# Editing a minibinder for a DUF2769 protein

The target is a DUF2769 domain-containing protein from Methanobacterium.

Target sequence: MTIVDYDKKNLERCLCVKCPVQMESVCANERKLGVLDLLKNLKENDLMPEPTHIAGLYCSIGKSTCADIDTDQECQCAKCPVFKEYSLKTGYYCKLGKEEDILKNDVL

Starting binder: SPEEEQERRDLETLRYFLEDPEAARRTLRAIREGRLPEAYRIALEANEALLARKIGSRSKRKSRRREFGQAFMDIVISAQ

Predicted starting complex, target first:
Amino acid sequence: MTIVDYDKKNLERCLCVKCPVQMESVCANERKLGVLDLLKNLKENDLMPEPTHIAGLYCSIGKSTCADIDTDQECQCAKCPVFKEYSLKTGYYCKLGKEEDILKNDVL
Amino acid sequence: SPEEEQERRDLETLRYFLEDPEAARRTLRAIREGRLPEAYRIALEANEALLARKIGSRSKRKSRRREFGQAFMDIVISAQ
Repeated sequence: MTIVDYDKKNLERCLCVKCPVQMESVCANERKLGVLDLLKNLKENDLMPEPTHIAGLYCSIGKSTCADIDTDQECQCAKCPVFKEYSLKTGYYCKLGKEEDILKNDVL
Repeated sequence: SPEEEQERRDLETLRYFLEDPEAARRTLRAIREGRLPEAYRIALEANEALLARKIGSRSKRKSRRREFGQAFMDIVISAQ
């Protein structure tokens, strides 16, 4: 239950768009805007964008490649429908990577 | 109307963060027309110019960038 599906449903529900961790990052904000534009046309069966082209669903795709996020800010993952549905436990996936990778690294 | 009131609030928010009425108007127009990357670039350039001109503290500039980012994304999301 810790493998989060990389699909349109989860991307639409992801709270990273409004997450304070991402808000000052030009890198993340530009990717969010591209994703919002893409989602207008993306159908349920269409291929998802490459992970490096989006800002969000870090719990599914791993650490953010944006260098300018601010992890001193409060993570929103505990409130996220995706976090709840997949019974995730940690948070800060944009910094730490996927739940399974966190468990291997004892970074908590 | 609710829509006209929301537009007025959005424009006021943009004027606060940009202190550039033309940039604020161009930003909101681009958002409403779905040109989101363009809207962000217009607003970001104006906000950074404002911060450079008026905010000396690195800590305060960082806080303002987060507030700007949040406000901008709120406007974009509500327009969808």

All structures and binding changes here are computed rather than measured, reflecting how a structure prediction model scores each mutant's interface.

## Around the target's L33 and V26

With the starting binder as the reference, what do G34S, F72H and D74L do together? The binder's G34 sits in a loop without steady target contact. On helix 4, F72 rests against target L33, and D74 grazes target K18.

Prediction: The mutant comes out far behind, with no reliable bound arrangement. Polar histidine may suit a leucine neighbour poorly, but no single edit can be blamed.

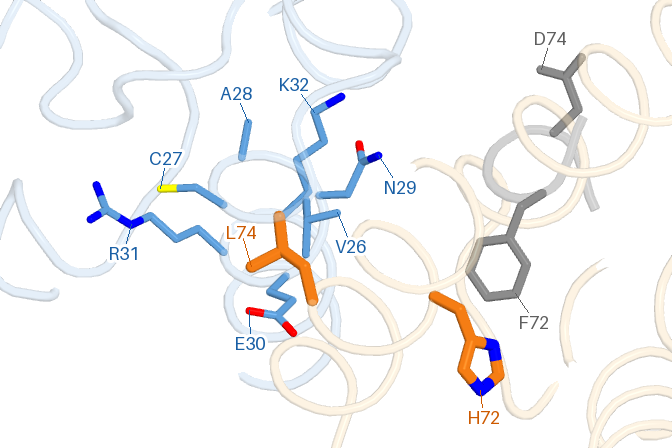
D74L and F72H overlaid on the reference pose near target V26 through K32, with old side chains gray, new ones orange and target residues blue. These views use one predicted model apiece and draw its polar contacts as dashes; only those that persist from model to model count as bonds in the text.

How does the binder fare with D74A, V76W and Q80N? On helix 4, D74 brushes target K18 and V76 meets target L33, while loop residue Q80 just reaches target K40.

Prediction: It is far inferior by the score, and its placement is uncertain. Tryptophan could be too bulky here, though the other edits may contribute.

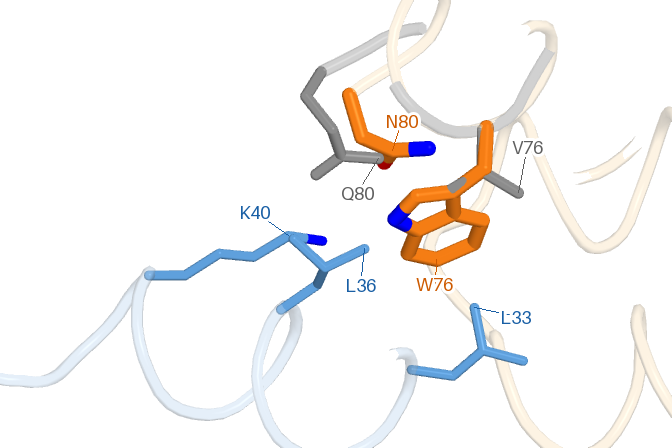
V76W and Q80N overlaid on the reference pose, with target L33, L36 and K40.

What about Y40L alone? This helix 3 tyrosine lies across target N29, E30 and L33 and hydrogen-bonds to N29.

Prediction: The mutant falls far behind and finds no convincing pose. Leucine stays hydrophobic but lacks both ring and hydroxyl, so tyrosine's breadth, its hydrogen bonding or both probably matter.

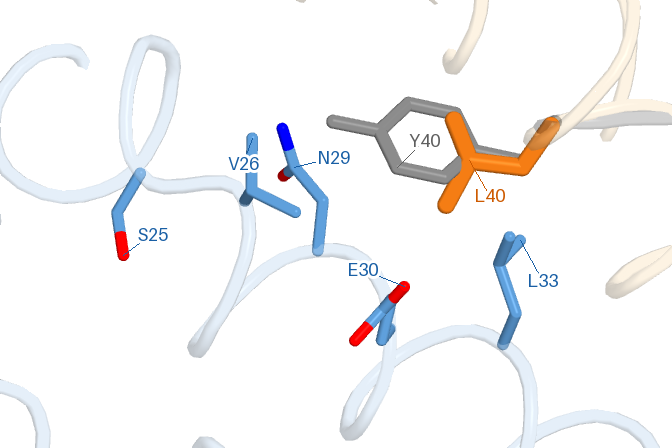
Y40L overlaid on the reference pose, with target N29, E30 and L33.

What follows from L44Y, at the helix 3 leucine that sits against target V26?

Prediction: Tyrosine is far inferior by the score, leaving the complex poorly defined. A larger ring with a polar tip may fit badly against this small nonpolar side chain.

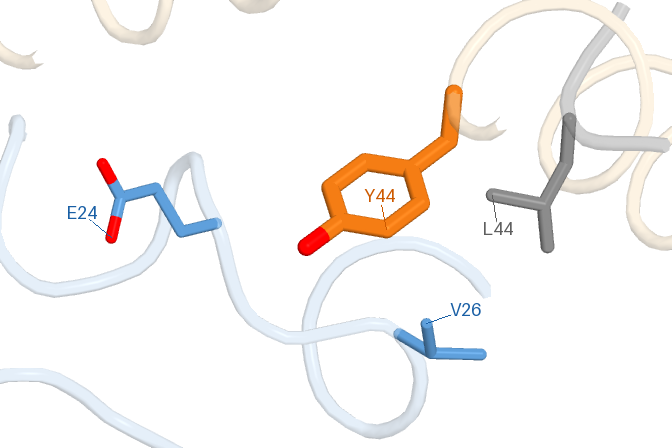
L44Y beside target E24 and V26.

How does V76Y fare, changing only the valine on helix 4 that touches target L33?

Prediction: It comes out far behind, without a dependable pose. This isolated edit suggests that position 76 has little room for an aromatic ring.

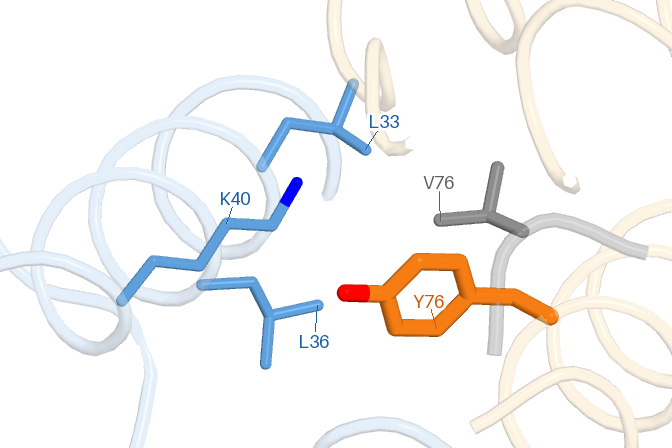
V76Y beside target L33, L36 and K40.

And F72L, which swaps the ring resting on target L33 for an aliphatic side chain?

Prediction: The mutant is inferior by the score, though less severely than the earlier ones. Its pose is also uncertain. Leucine may supply only part of the nonpolar surface that phenylalanine offers.

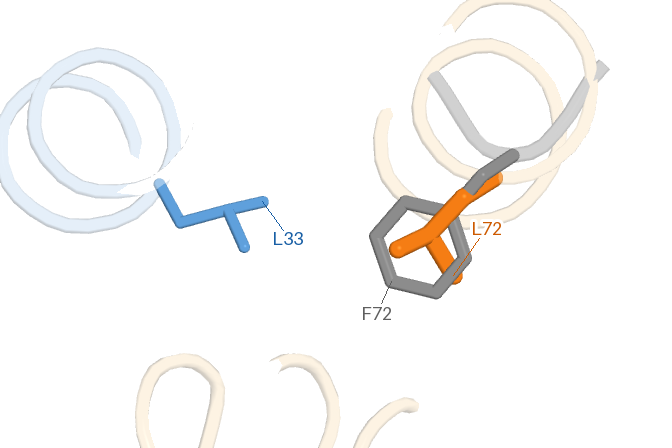
F72L beside target L33.

## Helix 4 and the charged contacts

What does M73I do? The binder's methionine extends from helix 4 to target K32 and L33.

Prediction: Isoleucine comes out ahead, and this mutant becomes the reference. I73 keeps the packing against target K32 but not L33, while the binder's I77 gains contact with target L36. The shorter, branched side chain may let the helix settle differently, helping a residue a turn away.

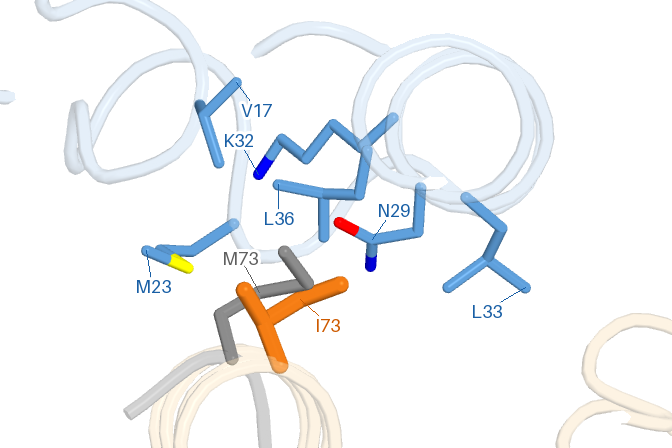
M73I with target K32, L33 and L36 among its neighbours.

What happens when Q70L, F72R and I73L are made together? The old helix 4 residues touch target M23, L33 and K32, respectively.

Prediction: The combination lands far behind, and the model cannot place it reliably. Arginine brings charge to a hydrophobic contact, a plausible cause that this mutant does not isolate.

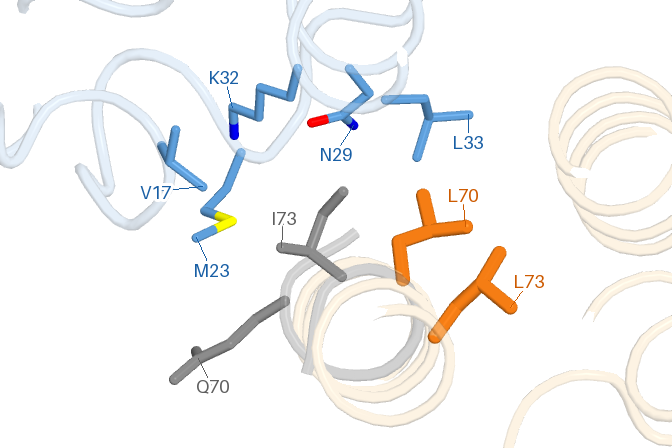
Q70L and I73L overlaid on the reference pose, with target M23, K32 and L33.

Where do R41L, R66Q and V76I leave the binder? R41, on helix 3, forms a salt bridge with target E30. R66, on helix 4, pairs with target D70 and lies along target M23, E24 and Q73. V76 meets target L33.

Prediction: They leave it far inferior by the score, with no settled pose. Removing positive charges opposite acidic residues is a likely cost, although V76I may also matter.

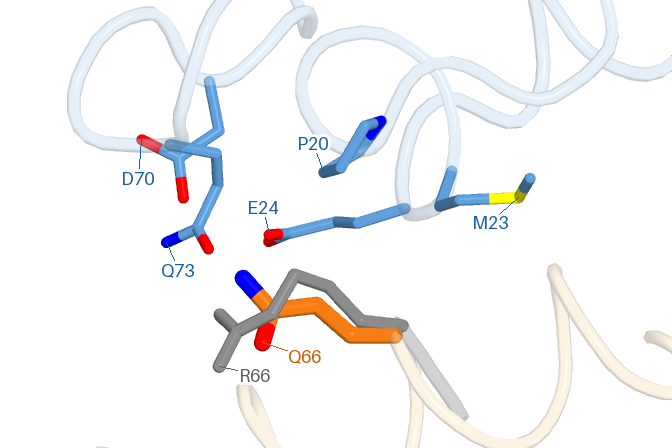
R66Q overlaid on the reference pose, with target M23, E24, D70 and Q73.

What is the effect of L44A, which shortens the side chain touching target V26?

Prediction: Alanine comes out far behind, and the binding geometry becomes uncertain. It probably cannot reach the valine well. Together with L44Y, this suggests a preference for a medium-sized hydrophobic residue.

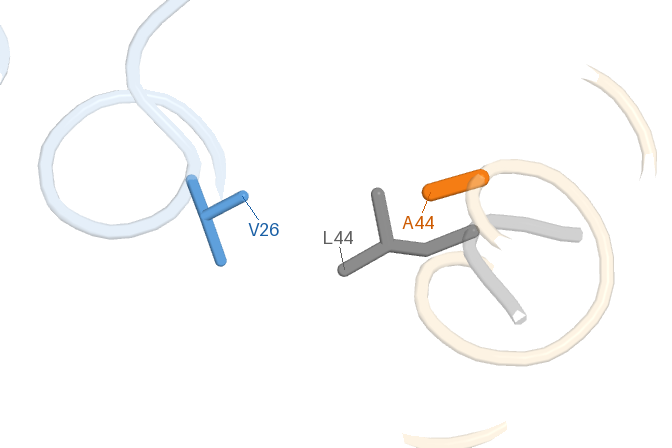
L44A beside target V26.

How do R41E, K62R and I73L fare together? R41 pairs with target E30, K62 on helix 4 forms salt bridges with target E24 and D70, and I73 leans on target K32.

Prediction: By the score, this mutant is far inferior, and no trustworthy pose emerges. Glutamate could repel target E30, so charge reversal is a suspect, but the two conservative edits are not cleared.

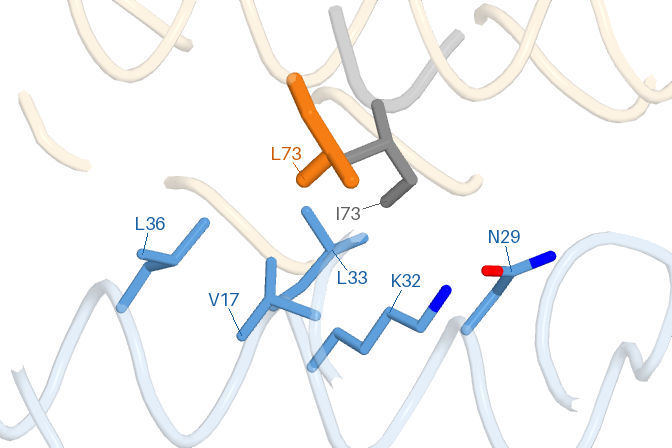
I73L near target K32, L33 and L36.

What about R65N, at a helix 4 arginine that only skims target M23 and E24?

Prediction: The mutant comes out behind, even though N65 now rests against target E24. The contacts do not explain this, though losing positive charge near an acidic patch might.

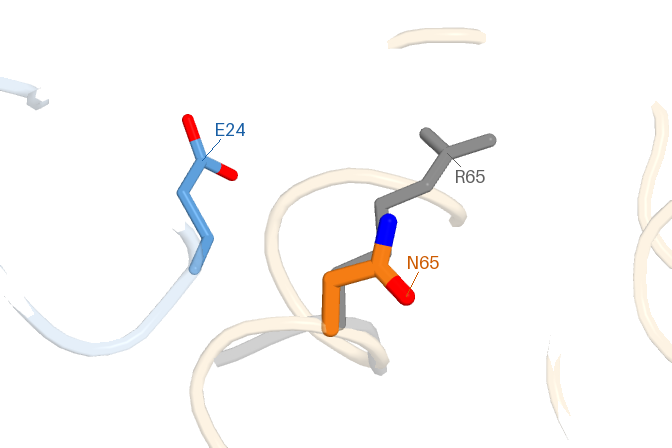
R65N beside target E24.

## Helix 3 against the target's N29 and E30

What does Y40K do? In the reference, the tyrosine covers target V26, N29, E30 and L33 and retains its hydrogen bond to N29.

Prediction: Lysine is far inferior by the score and yields no clear pose. Any attraction to target E30 apparently cannot replace what the tyrosine provides.

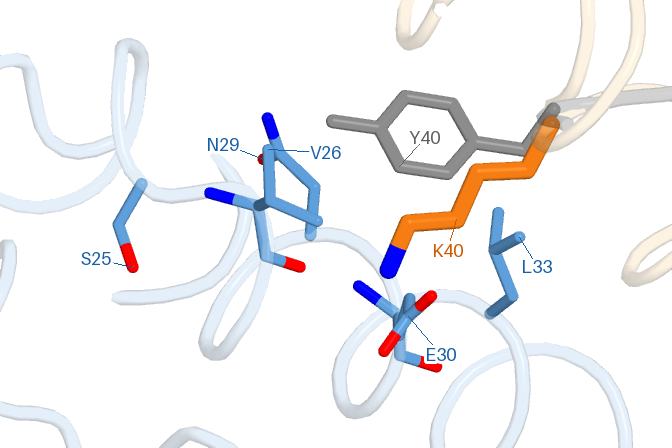
Y40K overlaid on the reference pose, with target V26, N29, E30 and L33.

And P37I, at a helix 3 proline in only glancing contact with target L33?

Prediction: This mutant is superior by the score, so P37I joins M73I in the reference. I37 lies against target E30 and L33, and the binder's I73 now packs against L33 too. Fuller coverage of that leucine is a likely reason for the gain.

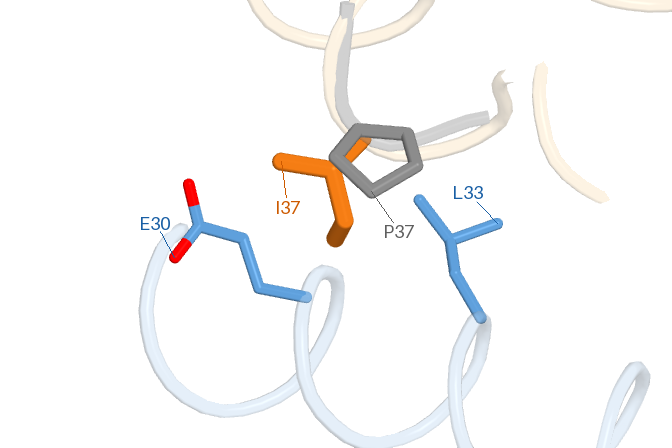
P37I beside target E30 and L33.

What comes of Y40S, R65H and G69W? Y40 spans target V26, N29, E30 and L33. On helix 4, R65 lightly touches target M23 and E24, and G69 grazes target M23 and N29.

Prediction: The mutant trails far behind, with its position on the target unresolved. Losing tyrosine fits the earlier results at position 40, but crowding by tryptophan or the loss of R65 could contribute.

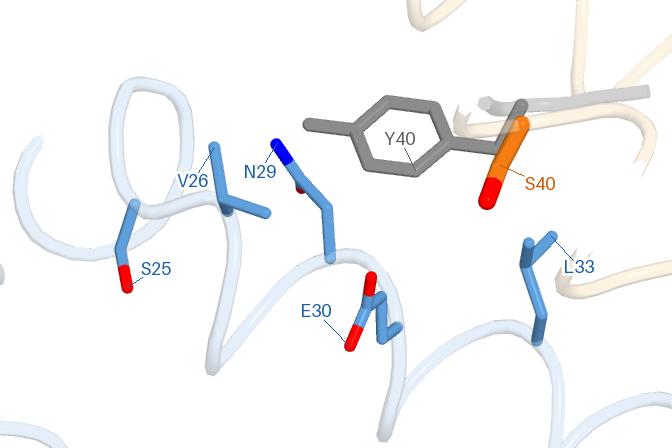
Y40S near target V26, N29, E30 and L33.

## Around the target's M23 and L36

How does the binder respond to R58S, Q70M and V76A, all on helix 4? R58 has no lasting target contact, Q70 touches target M23, and V76 touches target L33.

Prediction: It comes out ahead, and all three edits enter the reference. M70 reaches target K18 as well as M23, A76 only brushes target L33 and L36, and S58 still lacks a steady partner. The binder's L36 also gains contact with the target's L36. Methionine may add nonpolar packing while alanine makes room, but the credit cannot be divided.

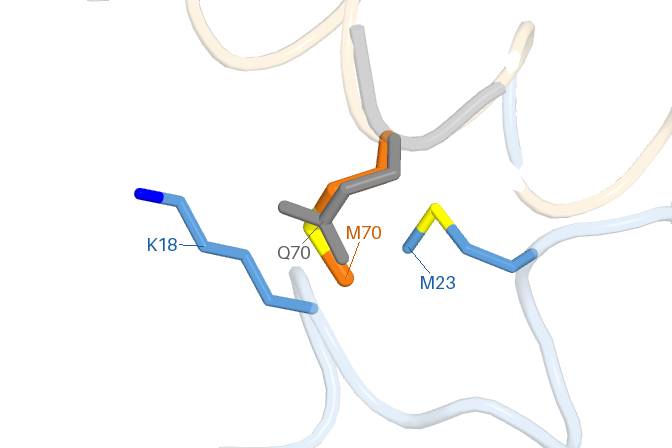
Q70M beside target K18 and M23.

What do L36M, R66K and Q80D do? The binder's L36, on helix 3, touches target L33 and L36. R66 lies along target M23, E24 and Q73 and pairs with target D70, while Q80 grazes target K40.

Prediction: The mutant is far inferior by the score. M36 keeps target L33 but loses target L36. K66 keeps its packing but trades the salt bridge for a hydrogen bond to target Q73, and D80 only skims target L36 and K40. The lost charge pair and hydrophobic contact are plausible causes, neither tested alone.

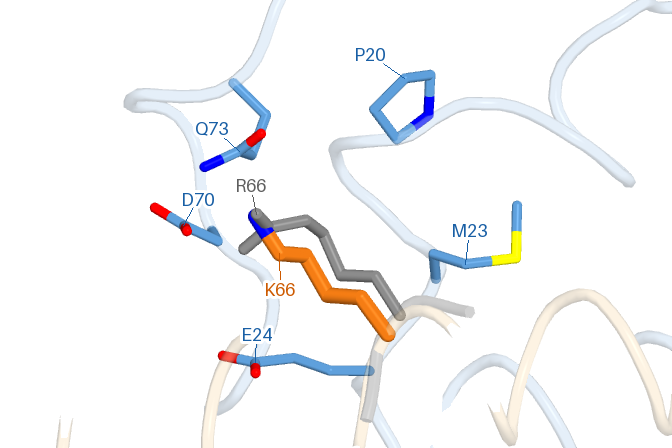
R66K near target M23, E24, D70 and Q73.

## The whole interface

The best design carries P37I, R58S, Q70M, M73I and V76A. It comes out far ahead of the starting binder in the prediction, with a confidently modelled interface.

Final binder: SPEEEQERRDLETLRYFLEDPEAARRTLRAIREGRLIEAYRIALEANEALLARKIGSSSKRKSRRREFGMAFIDIAISAQ

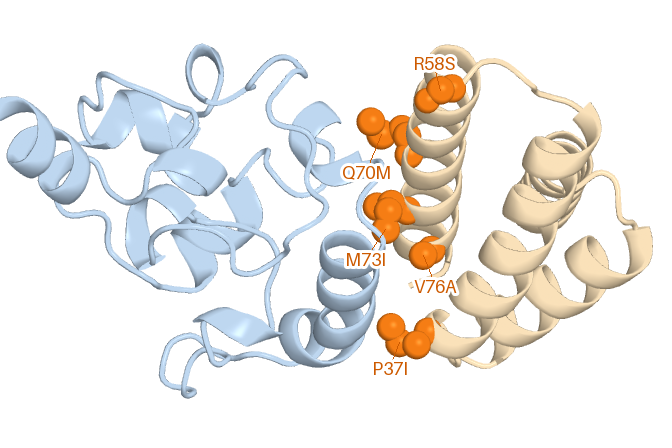
The final complex, with the target pale blue, the binder pale orange and side chains that differ from the start as orange spheres.

The predictions favor hydrophobic coverage of target L33, supplied by the binder's L36, I37, Y40, F72 and I73. Tyrosine is preferred at position 40, where it also hydrogen-bonds to target N29, and phenylalanine does better than leucine at 72. Isoleucine at 37 and at 73 each earns support from a single edit. Nearby, the binder's medium-sized L44 meets target V26, I77 meets target L36, and M70 lies against target K18 and M23.

The favored design also matches the target's charges. Binder R41 pairs with target E30, K62 with target E24 and D70, R66 with target D70, and D74 with target K18. Support for these pairs, as for M70 and the small A76, comes only from modelled contacts and combined edits.

For predicted binding, avoid aromatic bulk at binder position 76, a much larger or smaller residue at 44, and loss of the rings at 40 and 72. Be wary, too, of removing positive charge near the target's acidic residues, even at a position as lightly engaged as the binder's R65.